Student: The target is 6-carboxy-5,6,7,8-tetrahydropterin synthase from Rhodospirillales: MERFMDFTFVAAQRLTGVGADHPAAALHGHTFNGTLRLRGTPDAATDWVIDPADLKREIDAVLADIDHQYLNELPGLENPSTERLCGYLRDRLAQRLSAAGSVAVELWENPAVGCITEGHPA

The starting nanobody is: QVQLQESGGGLVQPGGSLRLSCIASGRTSSIDIIGWFRQVPGKERTFVSGIMWEDDNTYYVNSVKGRFTISRDRAKNTVYLQMNSLKPEDTAVYYCAAFLPGEEDPYWGQGTQVTVSS

Structure prediction before any mutation:
């Protein structure tokens, strides 16, 4: 069974590997939209993979570190491409949700462009 | 071409407050983000806070989040940095910078000194 929850945050960034003349090398911001997907077995008592309130709490805890932030000064996000950021979110959410199942994250830098990655147990 | 003028720097005691202003002129409709940077002698300029020109989304470095607030007055093309709960480590020259799409190098103001004396 797969439980999902949409989320959003805003962040500023520069990409460091793209060359000085590339538009992404300049400081810019995005509204990121994403979806957490959690694949697990529903609990016998509740028939939930996870309590939706607990899922929201865990997502919000991870987002608090990056929302309204300049990403480049955060450890692990020195070159914060959407691919790196998607993997960063997947890894942190997988760690917090490991007891409930396996995690996949979709992350959209705009309505047309995004990345998807799946978590693996550490 | 964009020109920026900062003001509002000064000497303040720890725990005090200052409000910086940055007046933008020239091709201001082309601005993507206006940001505040700060520099301690012998070190590089570092990001403090920024505001998106189109939607007023705000961004902060972690060390100032919750203490500093960036805002703007659209009619005056002015960006403000309200600095509360100031600490000696906030002592620096503060620069306003305007980033335009497709231009890596921003337009800089002249800087304004903020000194938090212990």
């Amino acid at each position: 069974m797969e439980r999902f929850m949409d989320f959003t945050f805003v962040a500023a960034q520069r990409l460091t590997g793209v060359g000085a003349d590339h538009p992404a090398a300049a400081l810019h911001g995005h509204t990121f939209n994403g979806t957490l997907r959690l694949r697990g077995t529903p609990d016998a008592a509740t028939d939930w993979v996870i309590d939706p309130a607990d899922l929201k709490r865990e997502i919000d805890a991870v987002l608090a570190d990056i929302d309204h932030q300049y990403l480049n000064e955060l450890p692990g996000l020195e070159n914060p491409s959407t691919e790196r950021l998607c993997g960063y979110l997947r890894d942190r959410l997988a760690q917090r949700l490991s007891a409930a199942g396996s995690v996949a994250v979709e992350l959209w830098e705009n309505p047309a462009v995004g990345c998807i990655t799946e978590g693996h147990p550490a | 071409q964009v020109q920026l003028q900062e003001s509002g720097g000064g000497l303040v005691q720890p725990g005090g407050s200052l409000r910086l202003s940055c007046i933008a002129s020239g091709r201001t409709s082309s601005i993507d983000i206006i940001g505040w940077f700060r520099q301690v002698p012998g070190k590089e300029r570092t990001f403090v806070s920024g505001i998106m020109w189109e939607d007023d989304n705000t961004y902060y470095v972690n060390s100032v989040k919750g203490r500093f607030t960036i805002s703007r007055d659209r009619a005056k093309n002015t960006v403000y940095l309200q600095m509360n709960s100031l600490k000696p480590e906030d002592t620096a020259v503060y620069y306003c910078a305007a980033f335009l799409p497709g231009e890596e190098d921003p337009y800089w103001g002249q800087g304004t000194q903020v000194t938090v004396s212990s």

Tutor: Every structure here is computed, and every effect reflects a score for the predicted interface, not a measurement.

Student: Numbering sequentially along each chain, what does the binder change Met52Asp in CDR2 do?

Tutor: It is superior by the score and becomes the running best. Methionine rests against target Gly29, whereas aspartate only grazes it, and binder Tyr59 now packs against that glycine. The shorter side chain may leave the tyrosine room to settle.

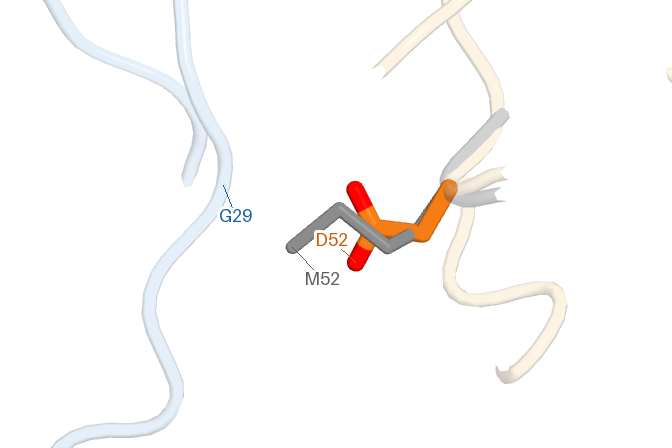
Met52Asp beside target Gly29, with the old side chain gray, the new one orange and the target blue. Dashes in these pictures mark polar contacts in a single prediction; the discussion ignores those that don't recur across predictions.

Student: What about Tyr59Val, also in CDR2?

Tutor: That is predicted to be severely damaging. Tyrosine lies against target Val10, Ala11, Ala12, Gly29 and His68, and with valine the binder has no reliable placement. Valine is probably too short to cover this patch of mostly small residues.

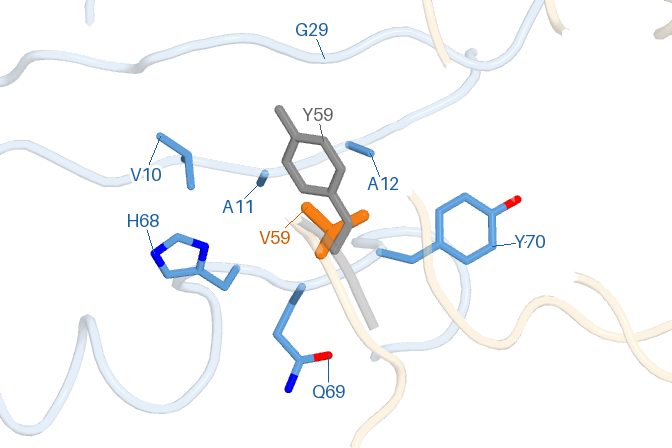
Tyr59Val with target Val10, Ala11, Ala12, Gly29 and His68.

Student: How does the mutant combining Asp52His, Asn57Tyr and Glu104Leu fare?

Tutor: By the score, it is far inferior to the running best. Beforehand, Asp52 skims target Gly29, Asn57 meets target Val10, and Glu104 in CDR3 lies against target Ala20 and Ala25. Afterwards, no dependable pose emerges. Two new rings might crowd CDR2, but no single change can be blamed.

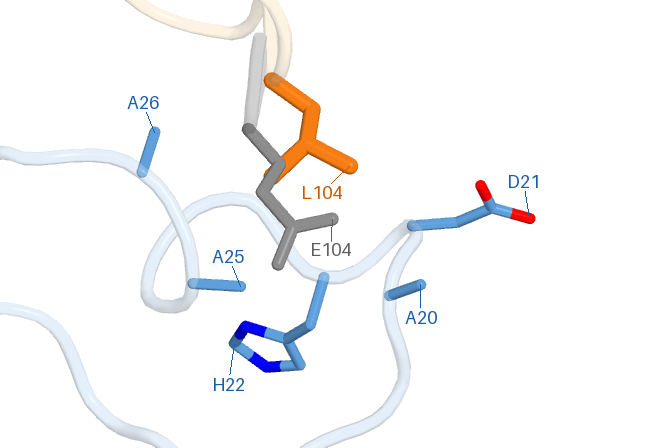
Glu104Leu near target Ala20, Asp21 and Ala25.

Student: And Tyr59Ala with Phe99Val?

Tutor: The pair is predicted to be highly damaging. It removes both the ring covering the patch around target Ala11 and the CDR3 ring touching target Leu27, leaving the pose uncertain. Lost hydrophobic packing is a plausible cause, at either position or both.

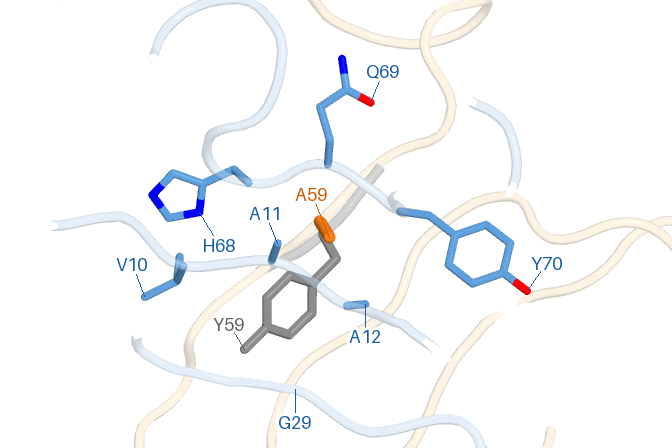
Tyr59Ala laid onto the earlier pose, with target Val10, Ala12 and His68.

Student: What happens with Ile33Val in CDR1?

Tutor: It is predicted to be tolerated, about level with the running best, which keeps isoleucine. Both side chains contact target Leu27 and His28, so the extra methyl group seems dispensable. Binder Glu104 gains a backbone-to-backbone hydrogen bond with target Ala20, without evident benefit.

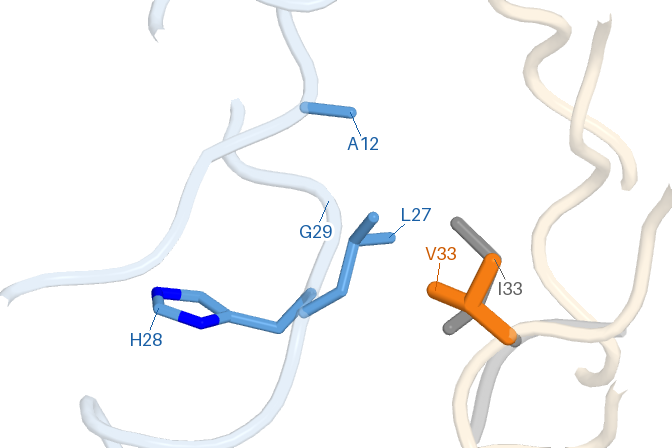
Ile33Val beside target Leu27 and His28.

Student: Suppose Asp32Ser, Asp52Ser and Tyr59Arg come together?

Tutor: That mutant is far inferior by the score. The aspartates only brush target His28 and Gly29, respectively, while the tyrosine packs broadly. That makes Tyr59Arg the natural suspect, but this combination does not isolate it and gives no trustworthy pose to inspect.

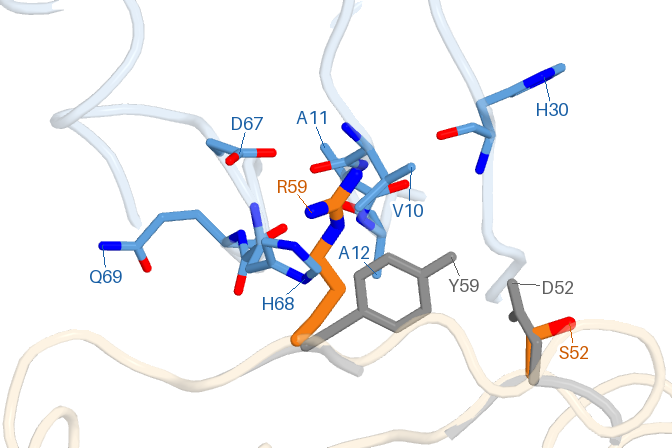
Tyr59Arg and Asp52Ser laid onto the earlier pose, with target Val10, His30 and His68.

Student: What does Tyr59His do alone?

Tutor: It is predicted to be very damaging. The tyrosine's contacts give way to an unsettled pose. Histidine is aromatic, but smaller and more polar, which may suit the target's valine and alanines poorly.

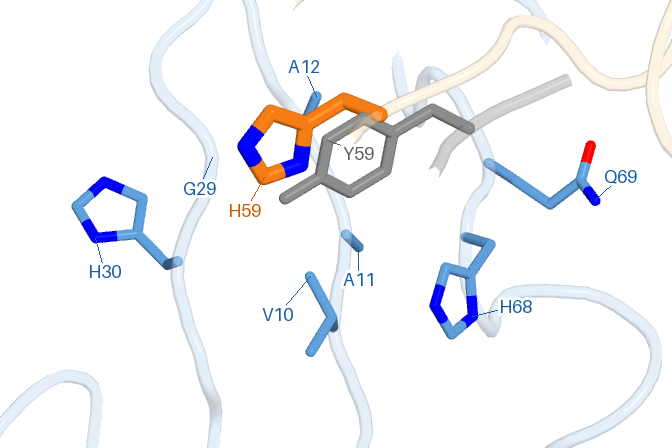
Tyr59His with target Val10, Ala11, Ala12 and His68.

Student: How about Asp32Leu with Thr58Gly?

Tutor: The score is essentially unchanged, and neither is carried forward. Leucine packs against target His28, which aspartate hardly reaches. Binder position 58 keeps its hydrogen bond to target His68, understandably, since that bond uses the binder's backbone. However, target Tyr70 loses its backbone hydrogen bond with binder Tyr60 and its packing with binder Val61, so gains and losses may cancel.

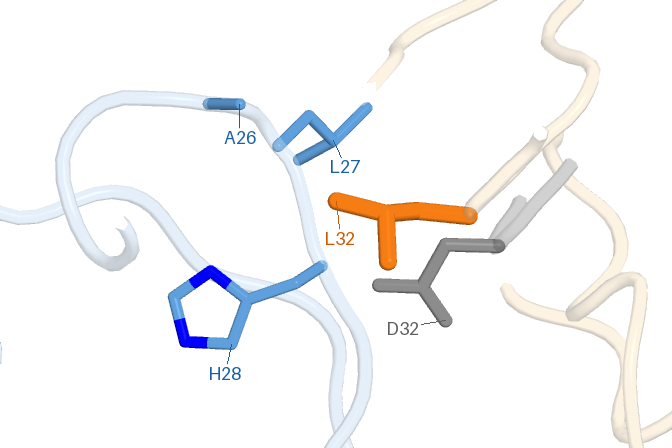
Asp32Leu near target Ala26, Leu27 and His28.

Student: What comes of Ile33Leu, Tyr59Lys and Gly102Ser?

Tutor: Together they are predicted to be strongly damaging. In the running best, Ile33 contacts target Leu27 and His28, and Gly102 skims the target around His22. The mutant cannot be placed with confidence. Lysine plausibly brings an unwelcome charge to the tyrosine's largely nonpolar patch, though the other changes may contribute.

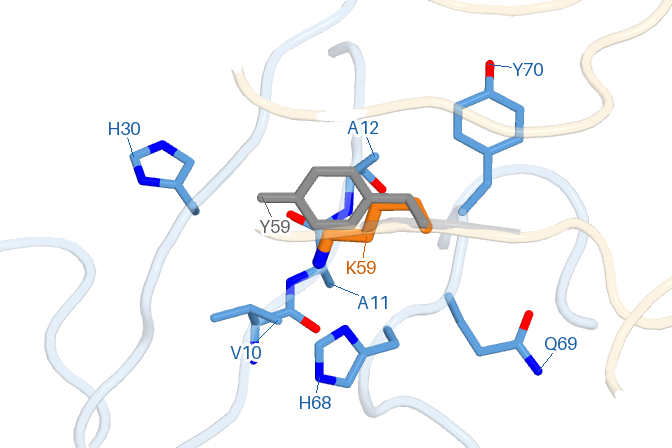
Tyr59Lys laid onto the earlier pose, with target Val10, Ala12 and His68.

Student: And Tyr59Trp paired with Phe99Leu?

Tutor: By the score, this is greatly inferior. The original rings meet the target's Ala11 patch and Leu27, while their replacements have no dependable contacts. Both remain hydrophobic, so shape may matter at one or both sites.

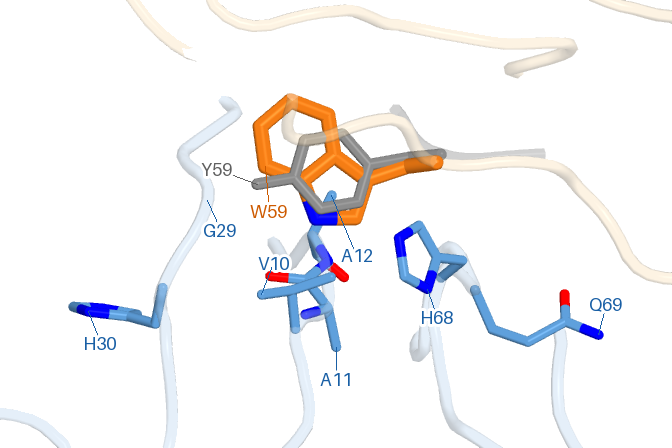
Tyr59Trp with target Val10, Ala12, Gly29 and His68.

Student: What does Tyr59Arg do by itself?

Tutor: It is predicted to be severely damaging, even with both binder Asp32 and Asp52 intact. No convincing pose remains. A flexible, charged side chain seems a poor substitute for a flat ring lying across the target's strand residues.

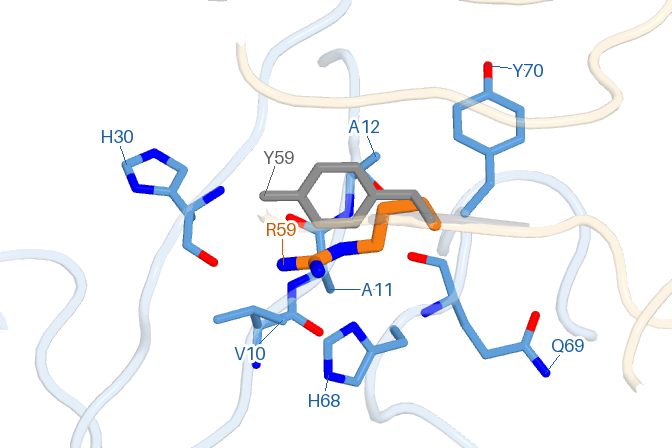
Tyr59Arg laid onto the earlier pose, with target Val10, Ala11 and Ala12.

Student: How do Asn57Gln, Tyr59Ile and Phe99Leu work together?

Tutor: They are far inferior by the score. The changes affect packing at target Val10, the surrounding patch and target Leu27 at once, and the resulting arrangement is uncertain. Branched isoleucine may share valine's shortcoming at binder position 59, but its effect is not separable here.

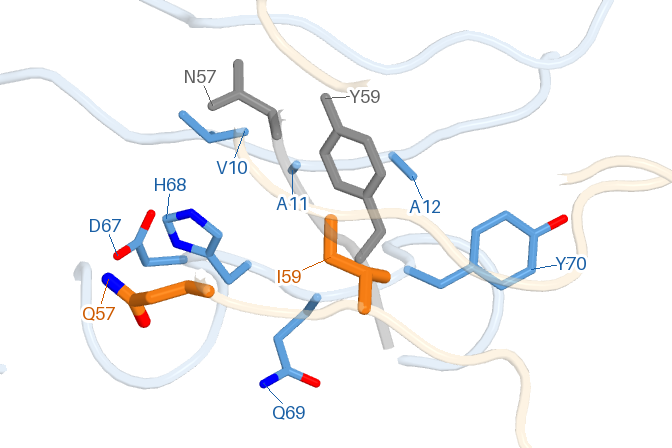
Tyr59Ile and Asn57Gln near target Val10, Ala11 and His68.

Student: What if Tyr59Trp comes with Gly102Glu?

Tutor: This too is predicted to be highly damaging. Neither the tyrosine's packing nor the glycine's light touch has a reliable counterpart in the mutant. Both mutants carrying Trp59 fare badly, suggesting the double ring is too bulky, although neither tests it alone.

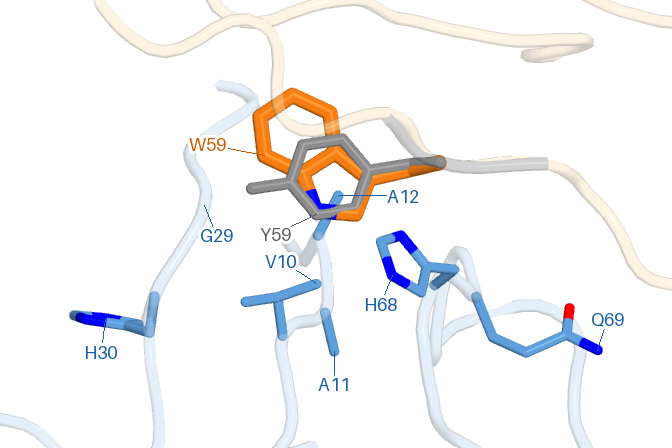
Tyr59Trp beside target Ala11, Gly29, His30 and His68.

Student: What about Phe99Trp and Glu104Pro in CDR3?

Tutor: The pair is predicted to be advantageous and joins Asp52 in the running best. Tryptophan keeps phenylalanine's contact with target Leu27 and also reaches Ala26. Proline keeps glutamate's contacts with target Ala20 and Ala25 and adds Asp21. A broader ring, a stiffer loop or the removal of negative charge near that aspartate could each help.

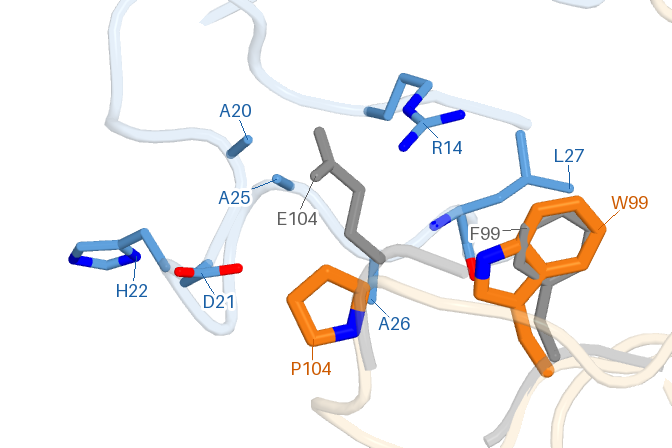
Glu104Pro and Phe99Trp with target Ala20, Asp21, Ala25, Ala26 and Leu27.

Student: From there, what does Pro104His do?

Tutor: It is inferior by the score, so proline stays. Histidine retains target Ala25 but loses Ala20 and Asp21. The compact proline ring probably fits this target loop more closely.

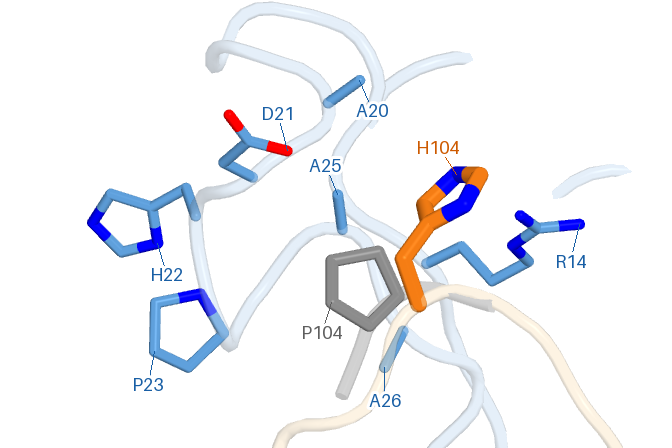
Pro104His near target Ala20, Asp21 and Ala25.

Student: And Asp32Gly, Leu100Tyr and Gly102Ser?

Tutor: That mutant is superior by the score and becomes the running best. Gly32 gives up aspartate's faint contact with target Leu27 and His28, and binder position 100 makes no lasting contact either way. Ser102, like glycine, just brushes target Pro23 and Ala26. Binder Ile33 even loses its packing against target His28, so the contacts do not explain the gain.

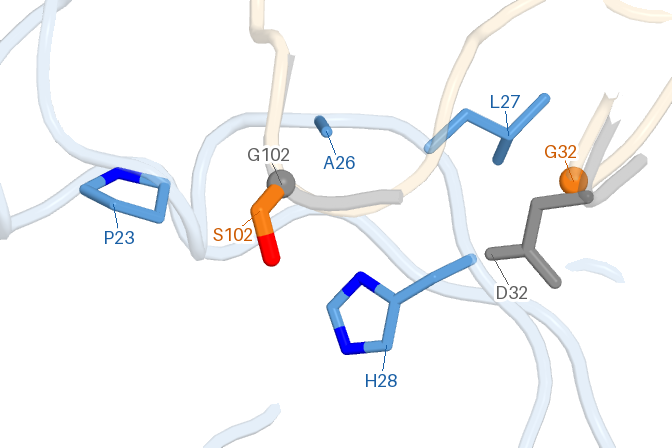
Gly102Ser and Asp32Gly with target Pro23, Ala26, Leu27 and His28.

Student: Which design is best overall?

Tutor: That one, carrying Asp32Gly, Met52Asp, Phe99Trp, Leu100Tyr, Gly102Ser and Glu104Pro. It is far superior to the start by the score, and its interface is predicted with moderate confidence. Its sequence is: QVQLQESGGGLVQPGGSLRLSCIASGRTSSIGIIGWFRQVPGKERTFVSGIDWEDDNTYYVNSVKGRFTISRDRAKNTVYLQMNSLKPEDTAVYYCAAWYPSEPDPYWGQGTQVTVSS

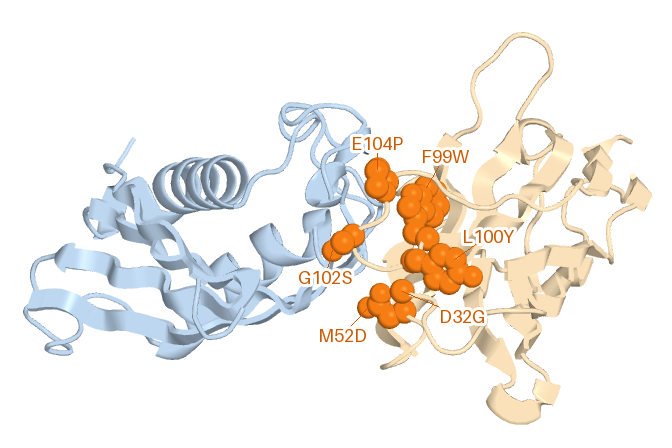
The final complex, with the target pale blue, the binder pale orange and side chains differing from the start as orange spheres.

Student: What does this target want from a binder?

Tutor: Above all, the predictions favor tyrosine at binder position 59, spread across target Val10, Ala11, Ala12, Gly29 and His68. Nearby in the binder, they prefer aspartate to methionine at 52, and the best design keeps Asn57 against target Val10.

In CDR3, they favor a broad Trp99 against target Ala26 and Leu27, combined with a compact Pro104 against target Ala20, Asp21 and Ala25. Binder Ile33, Phe37 and Phe47 complete a hydrophobic cluster around target Leu27, with valine tolerated at 33 in an earlier design. Binder Gly32, Tyr100 and Ser102 are favored as a set, for unclear reasons.

The modelled interface also includes backbone hydrogen bonds from binder Thr58 to target His68 and from binder Tyr60 to target His68 and Tyr70. Framework Asn62 and Lys65 bond to target Gln69 and the Asp67 backbone, respectively, though no mutant tests these framework residues.

The predictions argue against histidine at binder position 104, against combining Asp52His, Asn57Tyr and Glu104Leu, and most consistently against replacing Tyr59, where a smaller or charged substitute alone is predicted to be severely damaging.